# Single-residue changes in a nanobody modelled against ThiS

An aspartate in a loop just beyond a helix marked this site on the thiamine biosynthesis protein ThiS from Porphyromonas. In the starting model, the nanobody surrounded it with arginine and serine side chains. All structures and binding outcomes described here were estimated by computation, and none was measured.

Target sequence: MQILLNKRSVEVPEGMSLQALAVSQDLDTKYVAIAVNMHVIKRDSWEQTLLKEGDSITIIGISKGG

Starting nanobody sequence: EVQLLESGGGLVQAGDSLRLSCAASGRTSGLSAMGWFRQAPGKEREFVAAIRRSSGRTYYADSVKGRFTISRDNAKNTVYLQMNSLKPEDTAIYYCAAIDFVIREDTGIPVLSQYWGQGTQVTVSS

Predicted starting complex, target first:
């Protein structure tokens, strides 16, 4: 199935979780947030959040506090 | 094609340790990450841990943080899951998983694929 990842098409397996997508993109989960269709998904929900055909995924960098 | 072979499962007592291994074979050059999922009887498969092949970055489910450690041997295309302080709740079939990332030459579109092993049983008695 196809999704948009930061506005670029990516083909993914049906039923892939947001957690698996984060691993695939080498994300440091302390410093990023992920939105699905403009809604930020809490990190503890990434495992249960399954991607669907045509989902728009945005990876948002967040600053580490000093 | 990528094939994953798990080993190291067994029956242990609560508080014991086990080390699982997963060896990848076949077209392994595109693998970006490997990891573990588990499925307890009557429950959905859940994420346990993953490690990136190049960066070595690790990911853990909250339920296993501090008890389980994932590691890798890139020369052998193998990942290990060290499971310490095992609890009866850790009883499950543990599946190795791998993620492949390839750019399709004809379209330029990235393609992600997931591969699964056959599973290895871990049973923790109280």
């Amino acid at each position: 199935m196809q999704i948009l990842l930061n506005k670029r098409s990516v083909e993914v397996p049906e039923g892939m979780s947001l957690q698996a997508l984060a691993v695939s993109q080498d994300l440091d989960t302390k410093y990023v947030a992920i939105a699905v269709n403009m809604h930020v998904i809490k990190r503890d929900s990434w495992e249960q959040t399954l991607l669907k055909e045509g989902d728009s995924i945005t990876i948002i960098g967040i600053s580490k506090g000093g | 094609e990528v094939q994953l072979l798990e080993s190291g499962g067994g029956l242990v007592q609560a508080g014991d340790s086990l080390r699982l291994s997963c060896a990848a074979s076949g077209r392994t050059s595109g693998l970006s990450a490997m990891g573990w999922f588990r499925q307890a009887p009557g429950k959905e498969r859940e994420f346990v841990a993953a490690i990136r092949r190049s960066s070595g970055r690790t990911y853990y489910a909250d339920s296993v943080k501090g008890r389980f450690t994932i590691s890798r041997d890139n020369a052998k295309n193998t990942v290990y899951l060290q499971m310490n302080s095992l609890k009866p709740e850790d009883t499950a079939i543990y599946y190795c998983a791998a993620i492949d990332f390839v750019i399709r030459e004809d379209t330029g579109i990235p393609v992600l694929s997931q591969y699964w092993g056959q599973g290895t049983q871990v049973t923790v008695s109280s």

Residues are numbered sequentially along each chain, not by an antibody numbering scheme. The aspartate, target Asp26, formed salt bridges with nanobody Arg52 and Arg57 and a hydrogen bond with Ser55, all in the binding loop CDR2. Nanobody Ala50, Tyr59 and Ile99 lay against the target helix around Val23, while residues 109 to 112 of CDR3 ran along the target strand containing Val10 and Glu11.

Each trial made one change to the nanobody and was compared with the parent sequence, meaning the best design up to that point.

## Trial 1: S29F

With S29F in CDR1, predicted binding was about the same. Neither serine nor phenylalanine made sustained contact with the target, so the aromatic ring had no evident partner. Elsewhere, a close approach between like charges, nanobody Glu46 and target Glu47, disappeared without a clear benefit. The starting design remained the parent sequence.

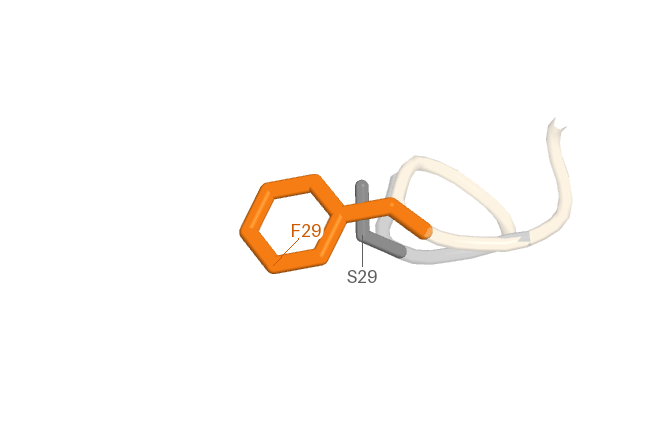
S29F, with no target residue near enough to draw; in the close-ups, the old side chain is gray, the new one orange and target residues blue. The close-ups each come from a single predicted structure, whose polar contacts are dashed; a bond that most other predictions lack is treated as absent in the text.

## Trial 2: S32L

The S32L variant, also in CDR1, was predicted to bind more tightly. Serine had made no lasting contact, whereas leucine rested against target Ser24 in the helix. The longer, nonpolar side chain probably filled space that serine could not reach across. The gain came despite the loss of a contact between nanobody Leu112 and target Val12, and S32L was carried forward.

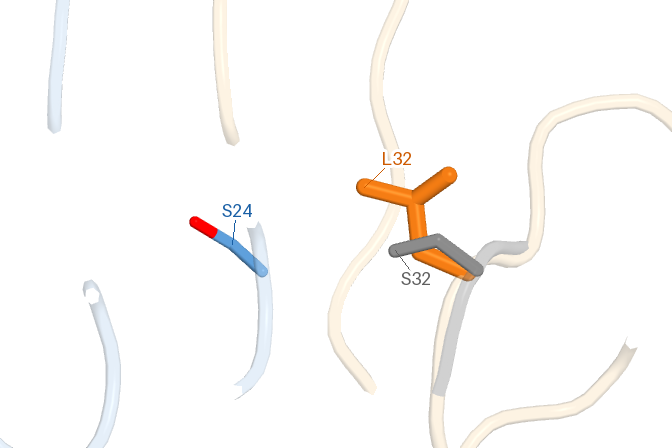
S32L shown with target Ser24.

## Trial 3: R57Y

R57Y in CDR2 was predicted to bind far more weakly. Arginine had formed a salt bridge with target Asp26, donated a hydrogen bond to its backbone and lain along Asp26, Leu27 and Asp28. The tyrosine variant could not be placed reliably on the target, so its contacts were unknown. A neutral, rigid ring cannot supply the charge or flexible reach of arginine, and both plausibly mattered beside this acidic loop. Arg57 was retained.

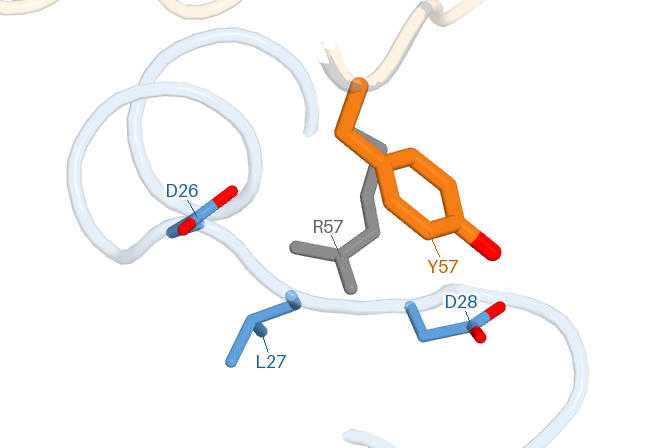
R57Y overlaid on the parent pose, with target Asp26, Leu27 and Asp28.

## Trial 4: S29F

S29F, now tested alongside Leu32, again left predicted binding essentially unchanged. As before, neither side chain engaged the target in a sustained way. Added hydrophobic bulk in CDR1 seemed to be of little use at a position that did not reach the target, and the change was not kept.

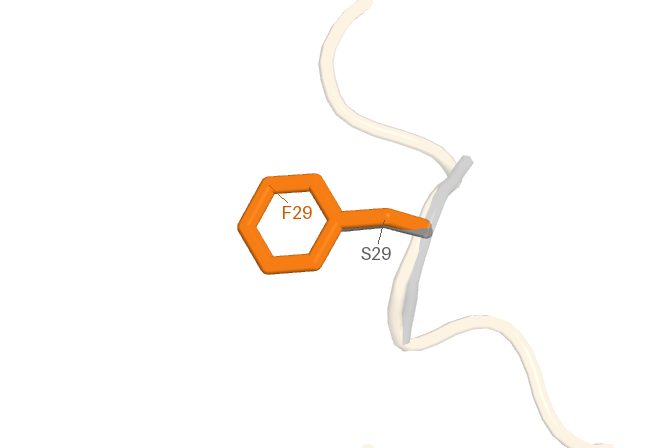
S29F, with no target residue within drawing distance.

## Trial 5: Y59R

Introducing Y59R into CDR2 gave a variant predicted to bind much more weakly. Tyrosine had lain against target Val23, Leu27 and Thr29 and hydrogen-bonded to the backbone of Leu27. With arginine, no dependable binding arrangement emerged. Although the neighboring loop was acidic, this spot offered mostly nonpolar surface and a backbone group, which probably suited a flat ring with a hydroxyl better than a flexible cation. The parent sequence kept Tyr59.

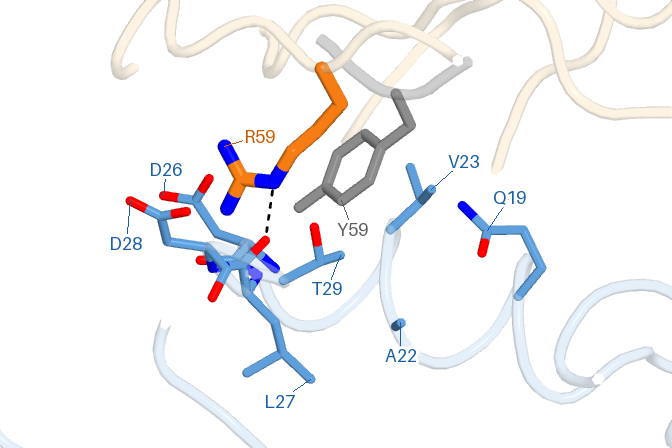
Y59R shown with nearby target residues, including Val23, Leu27 and Thr29.

## Trial 6: L32A

The L32A variant was predicted to bind more weakly. Shortening this CDR1 side chain to a methyl group removed its contact with target Ser24. Alanine and the original serine both fell short of the helix, which suggested that the advantage of leucine depended on its length and not simply on the absence of a hydroxyl. Leu32 stayed.

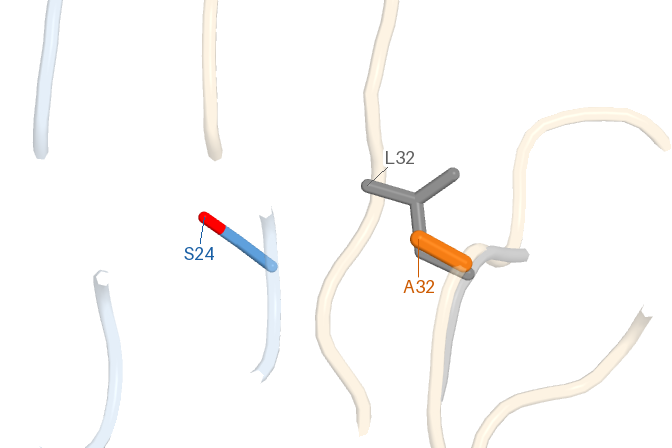
L32A shown with target Ser24.

## Trial 7: I109D

Weaker binding was predicted for I109D in CDR3. Isoleucine had covered target Ser9 and Val10 on the strand, but aspartate held no consistent contact. A short, charged side chain is costly to remove from water and is a poor partner for valine, and the negative charge of nearby target Glu11 may have added to the mismatch. Nanobody Leu112 regained its contact with target Val12, which evidently did not compensate. The change was discarded.

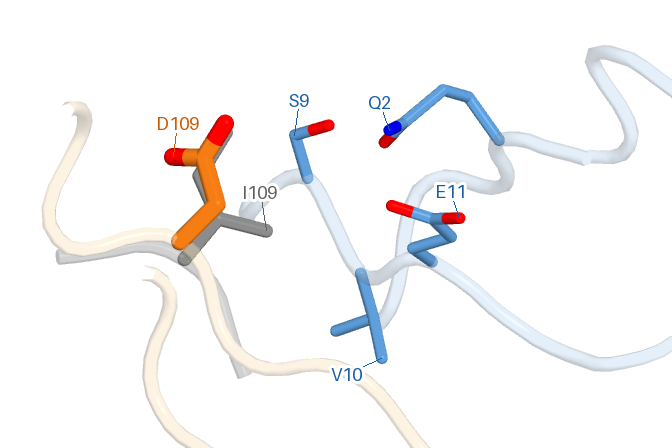
I109D shown with target Gln2, Ser9, Val10 and Glu11.

## Trial 8: S55T

S55T in CDR2 made no appreciable difference to predicted binding. Threonine preserved the hydrogen bond that serine had made to target Asp26 and added some close contact with the same residue. The hydroxyl chemistry was thus conserved, and the extra methyl group appeared to be tolerated without contributing much. The parent sequence was unchanged.

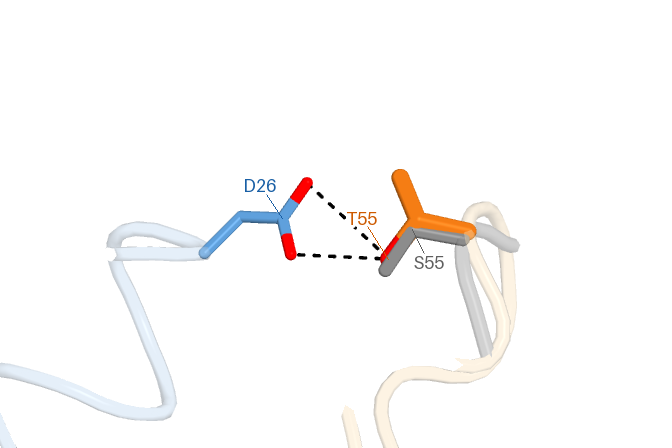
S55T shown with target Asp26.

## Trial 9: S113W

With S113W in CDR3, the nanobody was predicted to bind far more weakly. Serine had only grazed target Pro13, and the tryptophan variant yielded no trustworthy model of the complex. Position 113 lay between nanobody Leu112 and Gln114, both of which contacted target Met16. A large indole ring may have crowded this region or altered the shape of the loop that positioned those neighbors. Ser113 was retained.

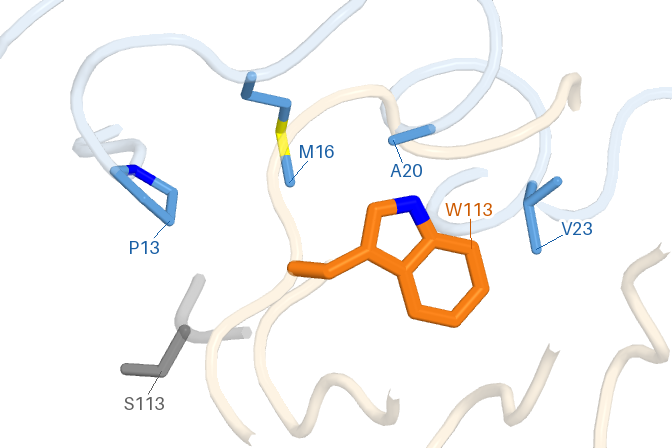
S113W overlaid on the parent pose, with target Pro13, Met16, Ala20 and Val23.

## Trial 10: V102T

The CDR3 variant V102T was predicted to bind more tightly. Neither valine nor threonine had a persistent contact with the target, although nanobody Leu112 once more touched target Val12. Threonine resembles valine in shape but has a hydroxyl in place of one methyl group, which might have favored a slightly different loop conformation. The contacts did not establish a cause, since the Val12 contact had also returned in the weaker I109D variant. V102T joined S32L in the parent sequence.

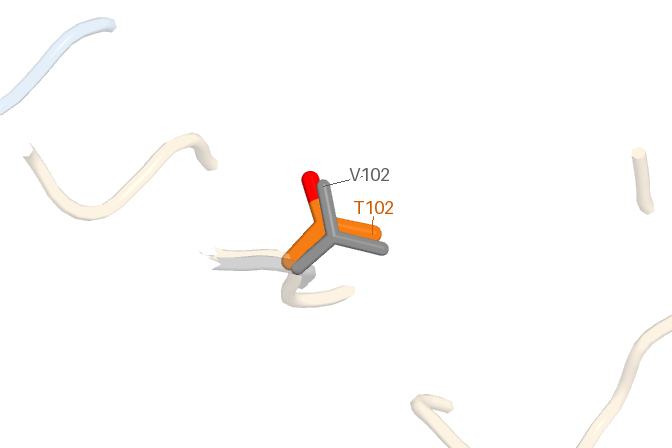
V102T, with no target residue close enough to be shown.

## Trial 11: Y59R

Y59R was tested again, this time with Leu32 and Thr102 present, and was predicted to bind far more weakly. Tyrosine had still contacted target Val23, Leu27 and Thr29 and bonded to the Leu27 backbone, whereas the position of the arginine variant was again uncertain. The same result in both backgrounds supported the inference that this pocket preferred the ring and hydroxyl to a positive charge. The change was rejected.

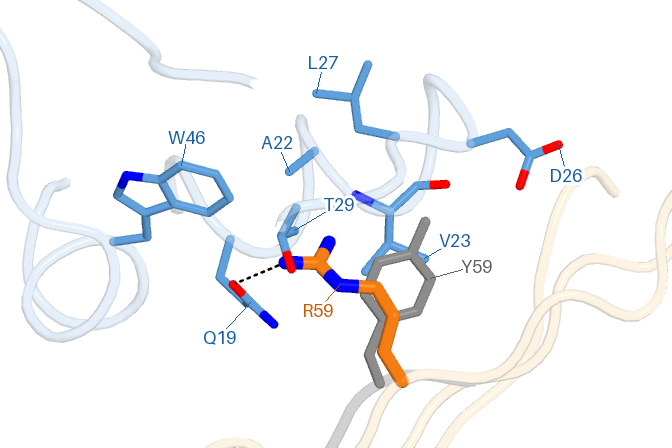
Y59R shown among target residues including Val23, Asp26, Leu27 and Thr29.

## Trial 12: A33T

Much weaker binding was predicted for A33T in CDR1. Alanine had made only marginal contact with target Val23, and the threonine variant lacked a well-defined position on the target. A light contact need not mean that there is room to spare. The branched side chain may have obstructed the approach of the helix or disturbed packing within the nanobody. Ala33 was kept.

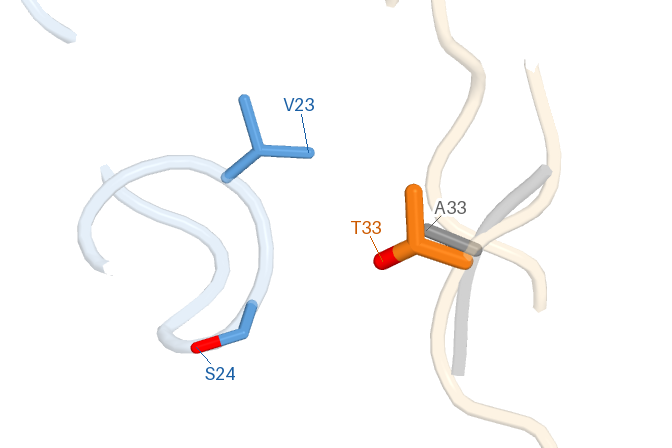
A33T shown with target Val23 and Ser24.

## Trial 13: I99V

Shortening a CDR3 side chain by one carbon, I99V, produced a variant predicted to bind far more weakly. Isoleucine had fitted against target Ala20, Val23 and Ser24, spanning a turn of the helix, while valine merely brushed Ser24. Both residues are branched and nonpolar, so the loss probably reflected reach and close fit. The parent sequence retained Ile99.

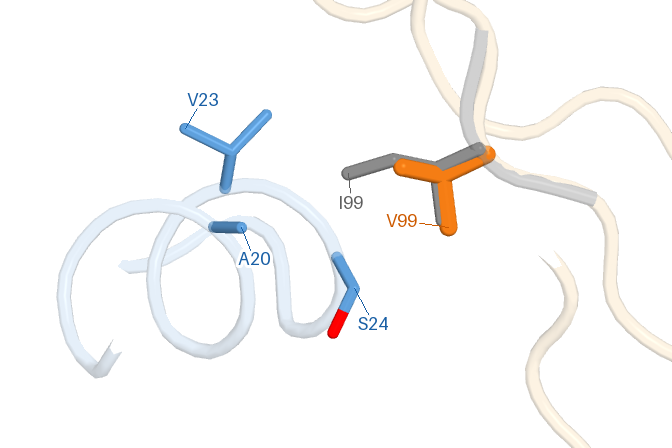
I99V shown with target Ala20, Val23 and Ser24.

## Trial 14: S113A

S113A in CDR3 was predicted to bind more weakly. Alanine, like serine, only skimmed target Pro13, so the contacts did not explain the difference. Because both a smaller and a much larger replacement had fared worse, size alone was an unlikely explanation. The serine hydroxyl, absent from both variants, may have helped to hold the loop in shape. The change was not adopted.

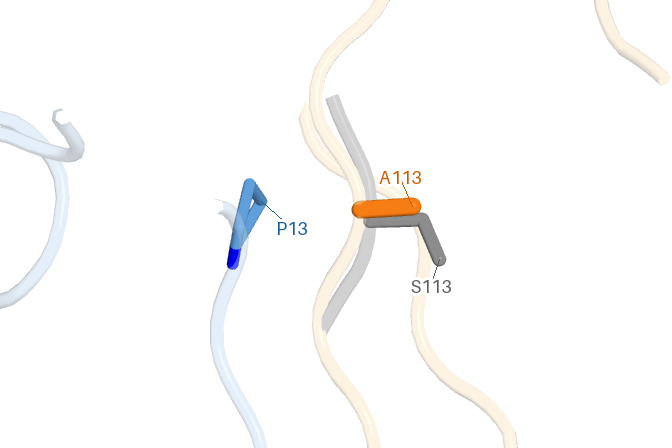
S113A shown with target Pro13.

## Trial 15: F101R

With F101R in CDR3, the nanobody was predicted to bind more tightly. Neither phenylalanine nor arginine maintained contact with the target, leaving no direct interaction to account for the gain. Long-range attraction to the acidic site or an effect on loop conformation was possible, but neither was demonstrated. F101R was added to the parent sequence.

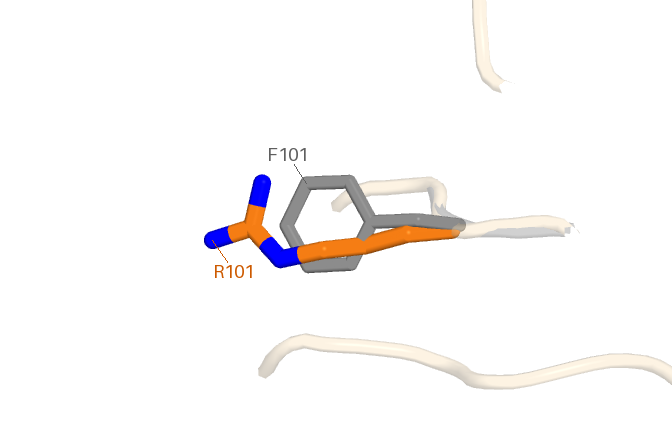
F101R, with no target residue near enough to be drawn.

## Trial 16: S55F

For S55F in CDR2, predicted binding stayed at about the level of the parent sequence. Phenylalanine lost the hydrogen bond to target Asp26 and formed no stable contact in its place. Taken with S55T, this suggested that the bond was dispensable, perhaps because nanobody Arg52 and Arg57 already engaged the aspartate. Ser55 was left in place.

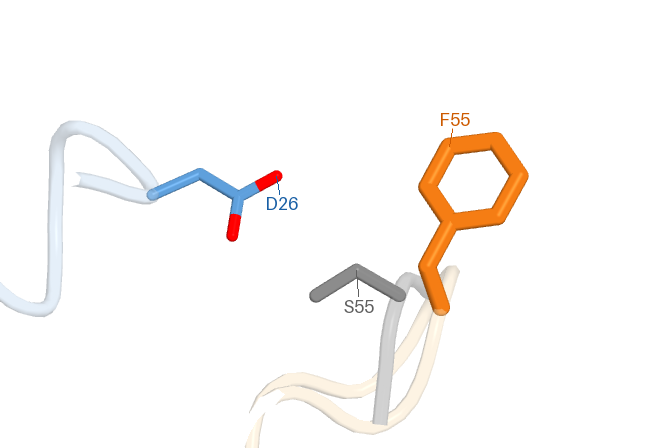
S55F shown with target Asp26.

## The resulting design

The best design carried S32L, F101R and V102T and was predicted to bind far more tightly than the starting nanobody. Its interface was modelled with moderate confidence. Of the changed residues, only Leu32 made steady contact with the target.

Final nanobody sequence: EVQLLESGGGLVQAGDSLRLSCAASGRTSGLLAMGWFRQAPGKEREFVAAIRRSSGRTYYADSVKGRFTISRDNAKNTVYLQMNSLKPEDTAIYYCAAIDRTIREDTGIPVLSQYWGQGTQVTVSS

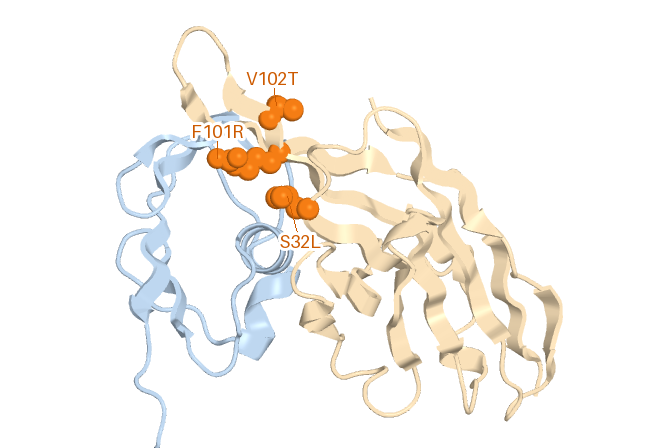
The final complex, with the target in pale blue, the nanobody in pale orange and side chains that differ from the start as orange spheres.

## What the predictions favored at this site

At the target's acidic loop, the predictions favored arginine at nanobody position 57, which in the final model formed salt bridges with both Asp26 and Asp28. Nanobody Arg52 also paired with Asp26, though it was never varied, while position 55 accepted serine, threonine or phenylalanine.

Around the target helix, they favored closely fitted side chains on the nanobody: Ile99 against Ala20, Val23 and Ser24, Leu32 reaching Ser24, and a small Ala33 beside Val23. Tyr59 suited the junction of helix and loop, combining ring contact with a backbone hydrogen bond.

Along the target strand, they favored nonpolar Ile109 over Ser9 and Val10, with serine at nanobody position 113. Nanobody Pro110 and Leu112 made backbone hydrogen bonds to target Glu11, and Arg104 paired with its charge, but these positions went untested. Away from direct contact, nanobody Arg101 and Thr102 were preferred for reasons that remained unresolved.

The predictions argued against replacing nanobody Arg57 with tyrosine, placing charge on the largely nonpolar contacts at 59 and 109, shortening the side chains at 32 and 99, enlarging Ala33, or exchanging Ser113 for either alanine or tryptophan.